Researcher: The target is a WYL domain-containing protein from Hyphomicrobiales.

Its sequence is: MTAERLKRAILDRRCLTAWYRGTERRFALHALGLKADGTPAAFAFQYGGGTTTNLPARGEWRCFDLDQLADIQQNGDRWRTPPNYNLARQTCLAEILLSIPER

The starting minibinder is: SADLAALRAIIEGLANLEDDESLPGLHNFYYDYKDRNPALRPLYDAFADILKEAIEARKRGRFDAAVRRRVRRRAARLRRRFERVERRLER

Here is the predicted structure of the unmutated complex.
């Protein structure tokens, strides 16, 4: 169920709100796949919600374990793919199963 | 300045590293910012060396507590170096 909801969000370019590691996150999911250890994961642009650092306001890329995402909801926010989206450079997924095309 | 604040934030990201979720953001930040201020480039290079240790460990499935502690220690030393540069530029 979680993976199907996430796959649909990518295909429809729908931004999401979810809980992850104790905080609410707002993000645009850009890729799904497997980490090097086989863990299902999501490569996402987080533009809002919790963080442990004061990164620049533009948002940042995150690696989310699928099994730690909870209460996933579409939030209606504007979809965004920052210019630094780069599948060859990303450090989340060893195997990409679904992704937004690069531009 | 905004350049100093940005570099401070990512050095703190490594100095407080607890998990792997932020590694893609730190990696992309390096590529986006390393050339924006030539005076800061040596600090960005040192940041990248530390970040590479964490990324390589994750690629091998070995991103464990020992690696995180070592990365945090290395980042704390870089933070002290950053603070010296910050003080000089404020003078």
């Amino acid at each position: 169920m979680t993976a199907e909801r996430l796959k649909r969000a990518i295909l429809d370019r729908r931004c999401l709100t979810a809980w992850y590691r104790g905080t609410e996150r707002r993000f645009a999911l850009h890729a799904l796949g497997l980490k090097a250890d086989g863990t299902p994961a999501a490569f996402a642009f987080q533009y809002g919600g919790g963080t442990t650092t004061n990164l620049p306001a533009r948002g940042e890329w995150r690696c989310f374990d699928l099994d730690q995402l909870a209460d996933i909801q579409q939030n209606g926010d504007r979809w965004r793919t920052p210019p630094n989206y780069n599948l060859a450079r990303q450090t989340c997924l060893a195997e990409i199963l679904l992704s937004i095309p690069e531009r | 300045s905004a350049d100093l604040a940005a570099l401070r934030a990512i050095i703190e990201g490594l100095a407080n590293l607890e998990d792997d979720e932020s590694l893609p953001g730190l990696h992309n930040f390096y590529y986006d910012y390393k050339d924006r201020n030539p005076a800061l480039r040596p600090l960005y290079d040192a940041f990248a060396d530390i970040l590479k240790e964490a990324i390589e460990a994750r690629k091998r499935g070995r991103f464990d507590a020992a690696v995180r502690r070592r990365v945090r220690r290395r980042a704390a030393r870089l933070r002290r170096r950053f603070e010296r540069v910050e003080r000089r530029l404020e003078r």

Modeller: Every structure and outcome here is a computed prediction, and none is a measurement.

Researcher: The first trial makes E21L in a binder loop, with P24Q, Y31H and D32Q in helix 2. How does it fare?

Modeller: It ranks far lower, with no reliable placement on the target. The starting binder's Glu21 forms salt bridges with target Arg21, Arg25 and Arg62, which leucine cannot make. Its Pro24 rests against target Phe43, Trp61, Cys63 and Cys92, Tyr31 against target Arg89, and Asp32 hydrogen-bonds to target Asn84. Any of these mutations could contribute. The starting design remains the incumbent.

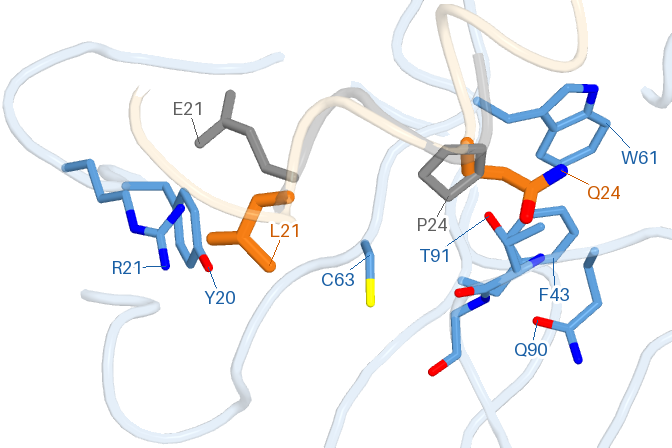
E21L and P24Q overlaid on the earlier pose near target Arg21, Phe43 and Trp61, with old side chains gray, new ones orange and target residues blue. Dashes in these pictures mark polar contacts in a single prediction; the text follows the consensus of the predictions, so the two can differ.

Researcher: What about E21S with D32R?

Modeller: That is a large predicted loss, and the pose is uncertain. Serine removes the binder's negative charge beside the target arginines, while arginine reverses the charge of the residue facing target Asn84. Both are plausible causes.

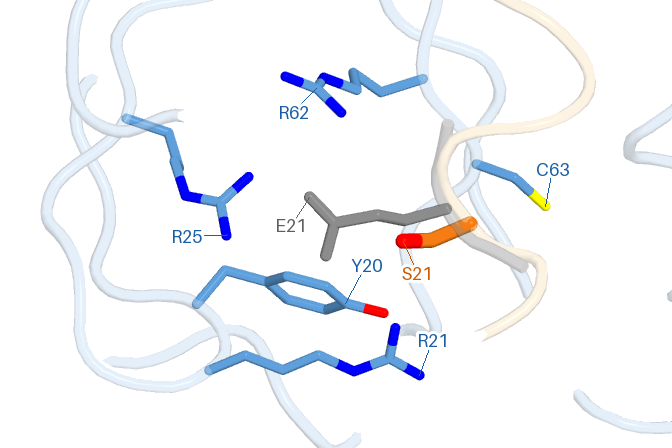
E21S overlaid on the earlier pose, with target Arg21, Arg25 and Arg62.

Researcher: And D32N alone?

Modeller: It is a poorer predicted binder, again without a dependable pose. Asparagine is about the size of aspartate and could still hydrogen-bond to target Asn84, so I infer that the negative charge matters at binder position 32.

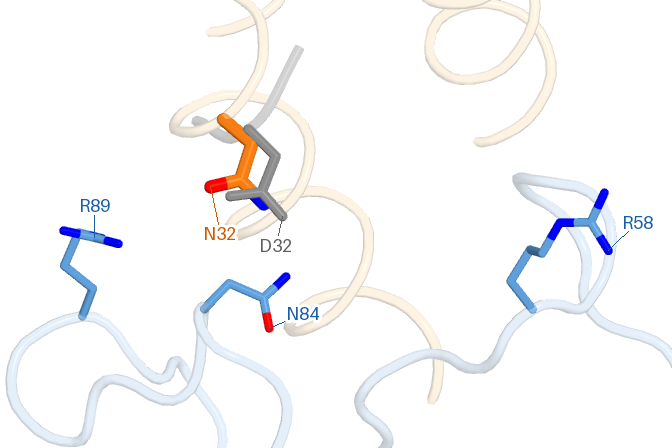
D32N with target Asn84 and Arg89.

Researcher: Next come I10M and G13F in helix 1, S22T in helix 2 and R58I in helix 3.

Modeller: The ranking is essentially unchanged, so the incumbent stays. Binder Phe13 gains contact with target Thr53 and Asn54, and Thr22 settles against target Arg62. Met10 loses a marginal contact with target Leu55, and Ile58 gives up the arginine's hydrogen bonds to target Thr91. These changes may cancel, or each may matter little.

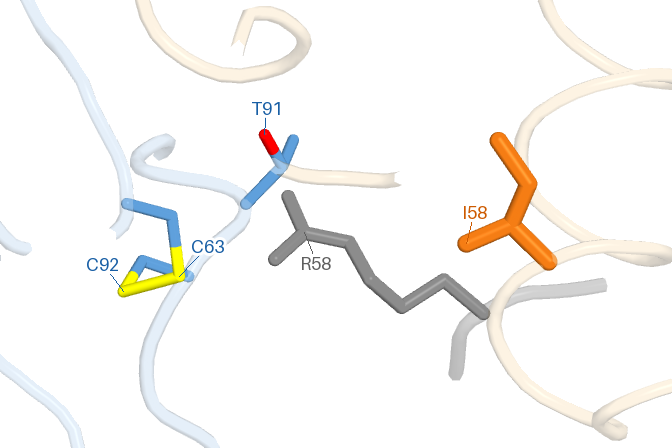
R58I with target Cys63, Thr91 and Cys92.

Researcher: What does I10F do?

Modeller: Its predicted effect is neutral, and it is not kept. Where the binder's isoleucine grazes target Leu55, the larger ring reaches target Pro56. Binder Asp19 also gains a hydrogen bond to target Thr52. Added contact evidently need not improve a design.

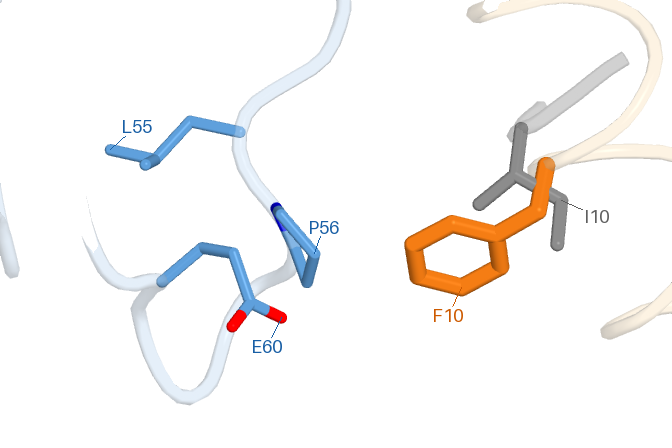
I10F with target Leu55, Pro56 and Glu60.

Researcher: How about L23I and P24N in helix 2, with R58E?

Modeller: This variant is predicted to bind much worse, and its placement is unresolved. Binder Leu23 only brushes target Thr91, and Arg58 has already been replaced in a neutral trial, though not by an acid. One suspect is polar asparagine at binder position 24, facing target Phe43 and Trp61, but the trial does not isolate it.

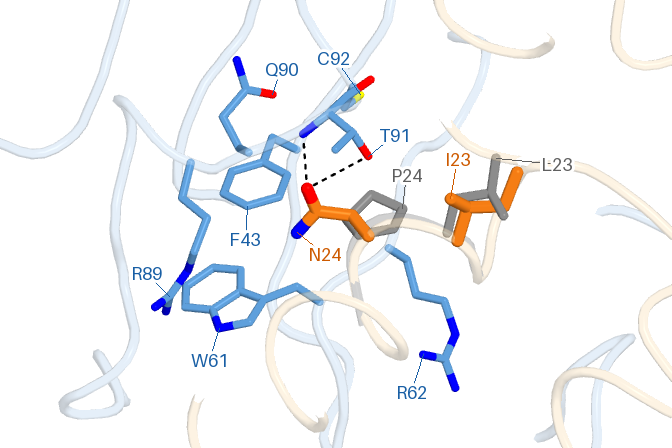
P24N and L23I with target Phe43, Trp61 and Thr91.

Researcher: The next trial combines D20F in the loop with F29I and Y31E in helix 2.

Modeller: The predicted effect is strongly negative, with no trustworthy pose. Phenylalanine cannot keep binder Asp20's salt bridges to target Arg21 and Lys35. The other mutations remove aromatic rings lying against target Pro56 and Arg89. I cannot apportion the loss among them.

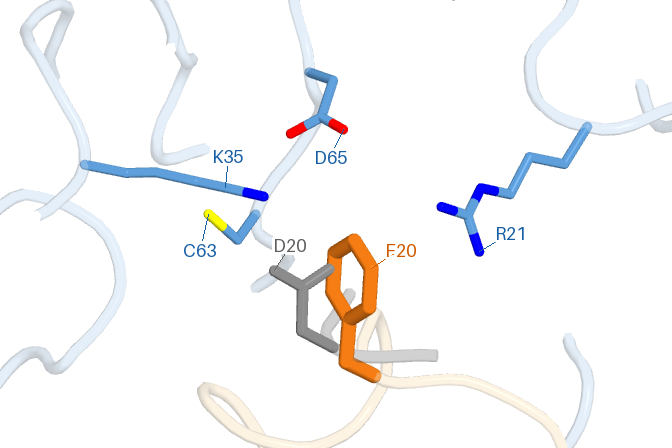
D20F with target Arg21, Lys35 and Asp65.

Researcher: What happens with I10V, D20Y, E21L and D32A?

Modeller: It ranks far below the incumbent and finds no convincing position on the target. Beyond trimming the binder's peripheral Ile10, it removes the acids facing the target's basic patch and Asn84. Lost charge pairing and hydrogen bonding are a likely explanation.

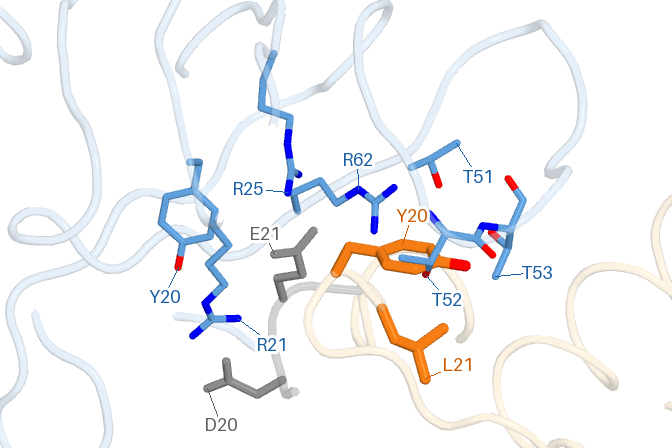
E21L and D20Y overlaid on the earlier pose, with target Tyr20, Arg21, Arg25 and Arg62.

Researcher: And L23I with I55H in helix 3?

Modeller: This is a much poorer predicted binder, with an uncertain pose. Both original binder residues lie by target Thr91, Ile55 more firmly. Polar histidine may fit badly there, or branched isoleucine may disturb helix 2. The contacts do not settle it.

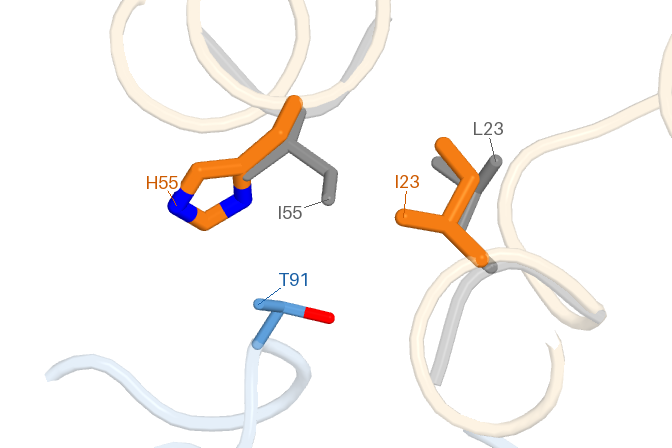
I55H and L23I with target Thr91.

Researcher: What about E21W and S22K?

Modeller: The predicted loss is large, and no pose is well supported. Tryptophan cannot replace binder Glu21's salt bridges. Lysine also adds positive charge where binder Ser22 skims target Trp61 and Arg62, so repulsion may contribute.

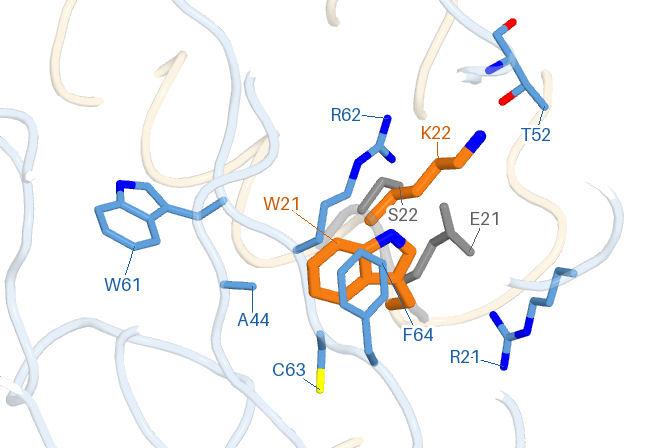
E21W and S22K overlaid on the earlier pose, with target Arg21, Trp61 and Arg62.

Researcher: How does N28F, in helix 2, fare?

Modeller: It ranks higher and becomes the incumbent. Binder Asn28 touches target Trp61 and hydrogen-bonds to target Arg89 and the backbone of Asn84. Phenylalanine gives up those bonds but nestles among target Phe43, Trp61, Asn84, Tyr85, Asn86, Arg89 and Gln90. Filling this partly aromatic pocket seems to outweigh them, even though binder Asp20 also loses its salt bridge to target Arg21.

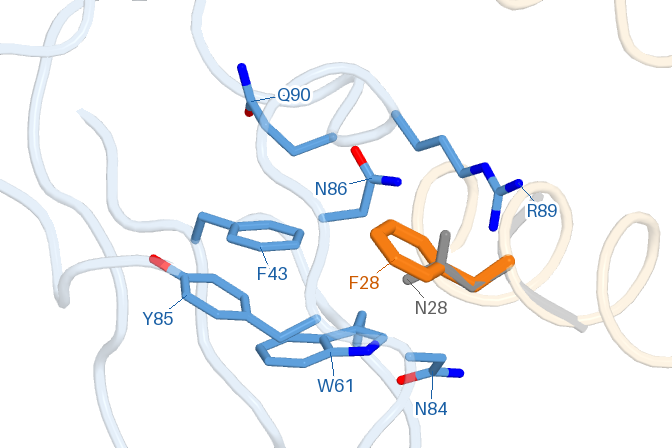
N28F with target Phe43, Trp61, Tyr85 and Arg89.

Researcher: With Phe28 in place, what does E21A do?

Modeller: It is predicted to bind far worse, and the pose becomes unreliable. This isolates binder Glu21. Alanine could still make the backbone hydrogen bond to target Cys63, but cannot pair with the target arginines or reach as far toward Tyr20. Leucine, serine and tryptophan at this position also appear in large losses, so charge is probably what counts.

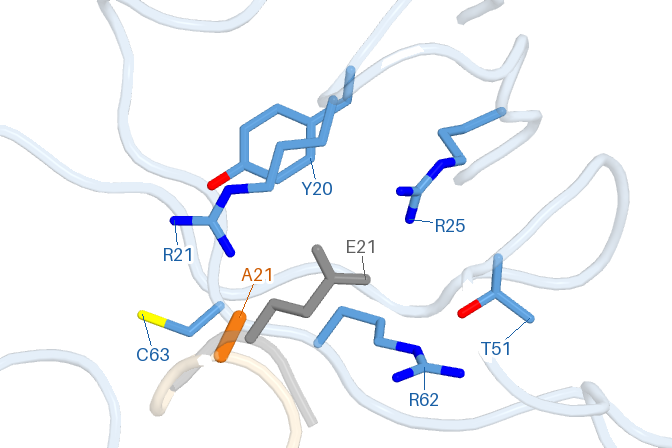
E21A overlaid on the earlier pose, with target Tyr20, Arg21, Arg25 and Arg62.

Researcher: Next are P24A and F29R, both in helix 2.

Modeller: Together they give a predicted gain, and both enter the incumbent. Binder Phe29 has no persistent target contact at this stage, whereas arginine forms a salt bridge with target Glu60. Ala24 keeps proline's contact with target Trp61, trading Phe43 and Cys63 for Arg62. Binder Asp20 also switches its salt bridge from target Lys35 to Arg21. The Glu60 pairing is an attractive explanation, but neither mutation is tested alone.

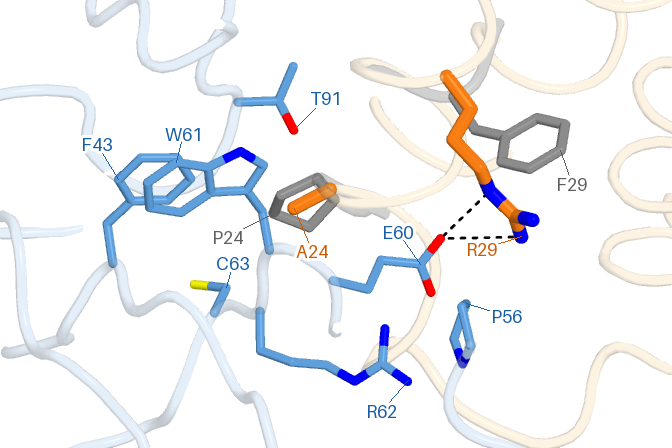
P24A and F29R with target Glu60, Trp61 and Arg62.

Researcher: What about H27M, in the same helix?

Modeller: The variant ranks far lower and has no credible pose. Binder His27 lies against target Arg89 and Thr91 and hydrogen-bonds to the Arg89 backbone. Methionine offers neither that bond nor a flat ring, and either could matter.

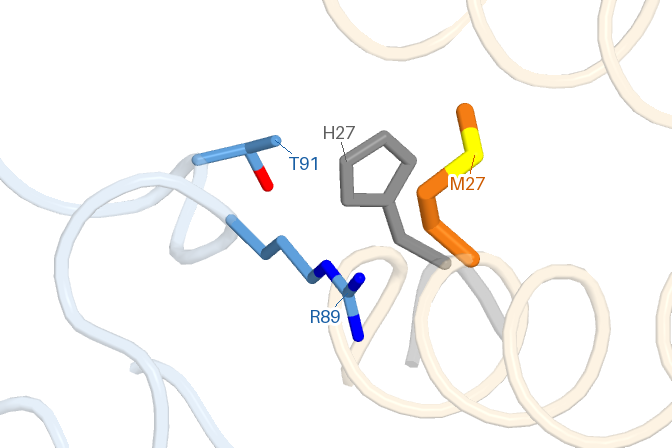
H27M overlaid on the earlier pose, with target Arg89 and Thr91.

Researcher: And D20E, L26I, D32Y and R58K together?

Modeller: Their predicted effect is heavily negative, leaving the placement in doubt. Binder position 20 keeps its charge beside target Arg21, and Leu26 and Arg58 have only glancing contacts in this incumbent. Tyrosine removes the binder's acid beside target Asn84, which fits the D32N result, though the conservative mutations may contribute too.

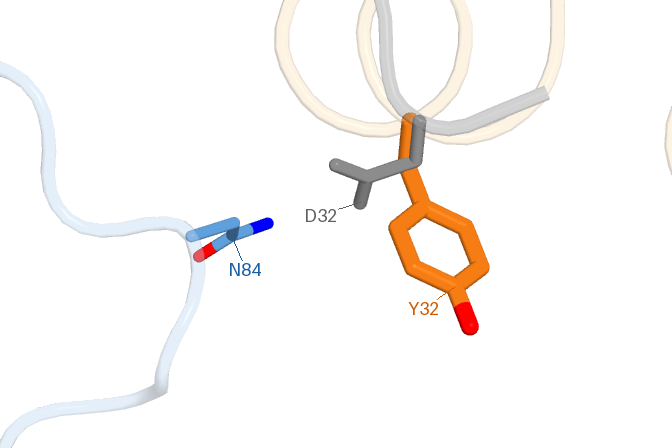
D32Y overlaid on the earlier pose, with target Asn84.

Researcher: The next trial makes F28N, I55V and, in helix 4, A76R.

Modeller: It is a far poorer predicted binder. Binder Asn28 recovers its hydrogen bonds to target Asn84 and Arg89 but leaves much of the pocket untouched. Val55 still meets target Thr91, and position 76 stays off the interface. Given the gain from N28F alone, losing the ring is the likeliest cause.

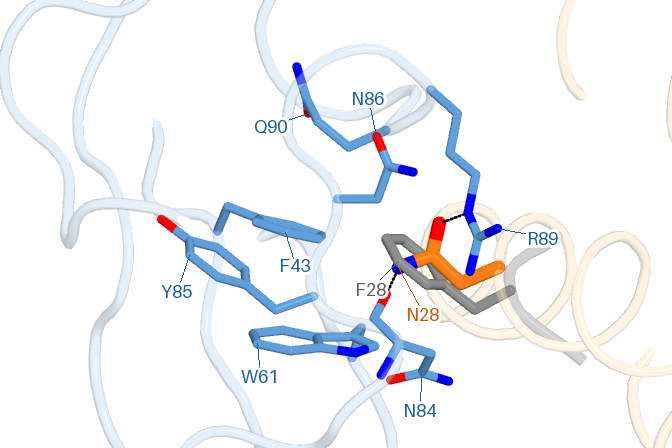
F28N with target Phe43, Trp61, Asn84 and Arg89.

Researcher: What about S22A, L26Y and Y31E, all in helix 2?

Modeller: This design is predicted to bind better, so all of them carry forward. Binder Leu26 only grazes target Glu60, while tyrosine's hydroxyl hydrogen-bonds to target Thr53. Ala22 sits more firmly against target Arg62 than serine does. Glu31 keeps tyrosine's contact with target Arg89 and adds a complementary charge, though no salt bridge is seen. Binder Asp19 and Asp20 also regain salt bridges to target Arg21 and Lys35, respectively. The credit stays with the group, but Y31E, earlier part of a large loss, is tolerated here.

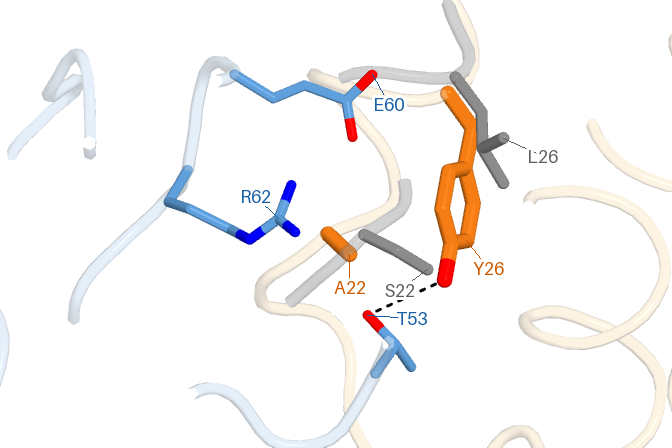
S22A and L26Y with target Thr53, Glu60 and Arg62.

Researcher: How does F28T fare?

Modeller: It brings a large predicted loss. Of the target pocket surrounding binder Phe28, threonine reaches only Trp61. The binder's Asp19 and Asp20 lose their salt bridges, and new contacts with target Thr53 and Asn54 do not compensate. As with asparagine, a small polar side chain seems unable to fill the site.

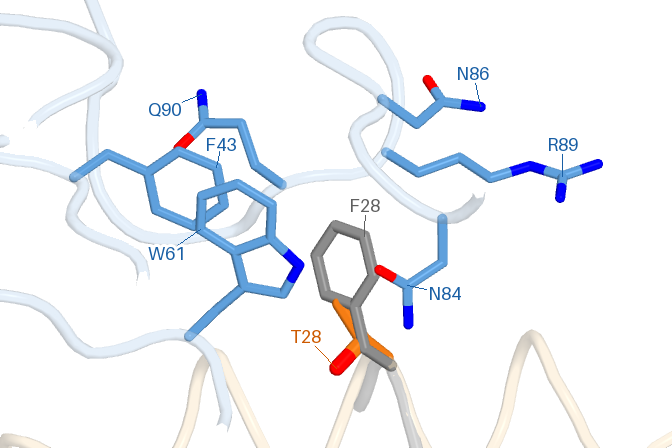
F28T with target Phe43, Trp61 and Arg89.

Researcher: And Y33H in helix 2, with I55T, E56D and R58F in helix 3?

Modeller: The predicted effect is positive, and this becomes the incumbent. Binder positions 33 and 56 have no lasting target contact before or after. Thr55 loosens isoleucine's contact with target Thr91, and Phe58 loses arginine's hydrogen bonds to it. Elsewhere, binder Tyr26, Arg29 and Lys59 gain contact with target Thr53, Pro56 and Ala36, respectively. The mutated residues' own contacts do not explain the gain, though a subtle reseating of the binder might.

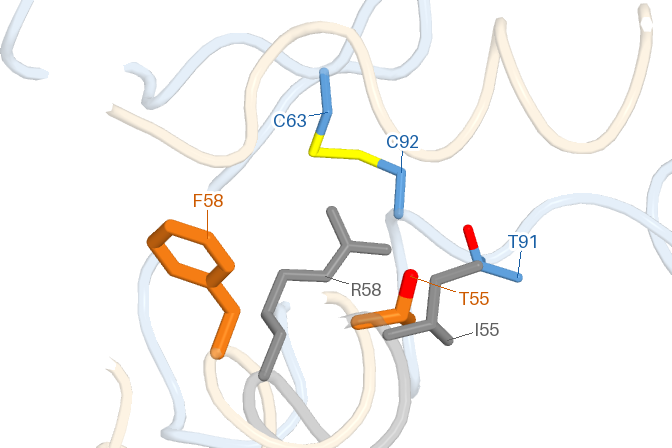
R58F and I55T with target Cys63, Thr91 and Cys92.

Researcher: Which design is best overall?

Modeller: That one, which ranks far above the start and has a confidently predicted interface. It carries S22A, P24A, L26Y, N28F, F29R, Y31E, Y33H, I55T, E56D and R58F.

Its sequence is: SADLAALRAIIEGLANLEDDEALAGYHFRYEDHKDRNPALRPLYDAFADILKEATDAFKRGRFDAAVRRRVRRRAARLRRRFERVERRLER

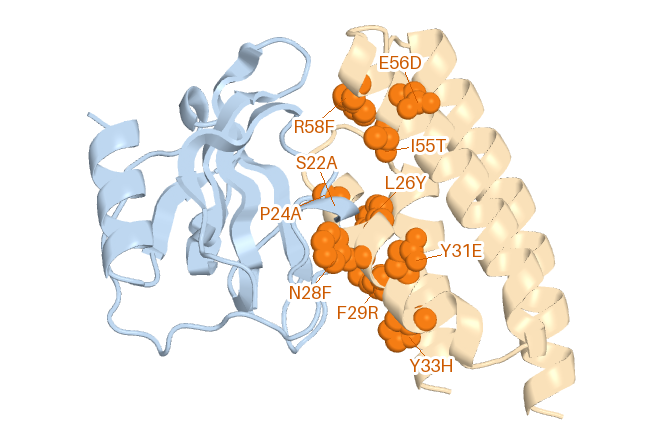
The final complex, with the target pale blue, the binder pale orange and side chains that differ from the start as orange spheres.

Researcher: What does this target want from a binder?

Modeller: The predictions favor an acidic loop followed by a helix carrying an aromatic anchor. In the loop, binder Glu21 pairs with target Arg21 and Arg25, supported by Asp19 and Asp20 facing target Arg21 and Lys35. On the helix, binder Phe28 fills the pocket by target Phe43, Trp61 and Arg89. Binder His27 lies against target Arg89, and Asp32 ends up both hydrogen-bonding to target Asn84 and forming a salt bridge with Arg89.

With support only from grouped mutations, they also favor small residues at binder positions 22 and 24, a tyrosine at 26 reaching target Thr53, an arginine at 29 opposite target Glu60, and a glutamate at 31 beside target Arg89. The binder's hydrogen bonds from position 58 to target Thr91 look dispensable, and added bulk on helix 1 brings no predicted gain.

They argue against removing the charge at binder position 21 or 32, replacing His27 with methionine, or putting a small polar residue in place of Phe28.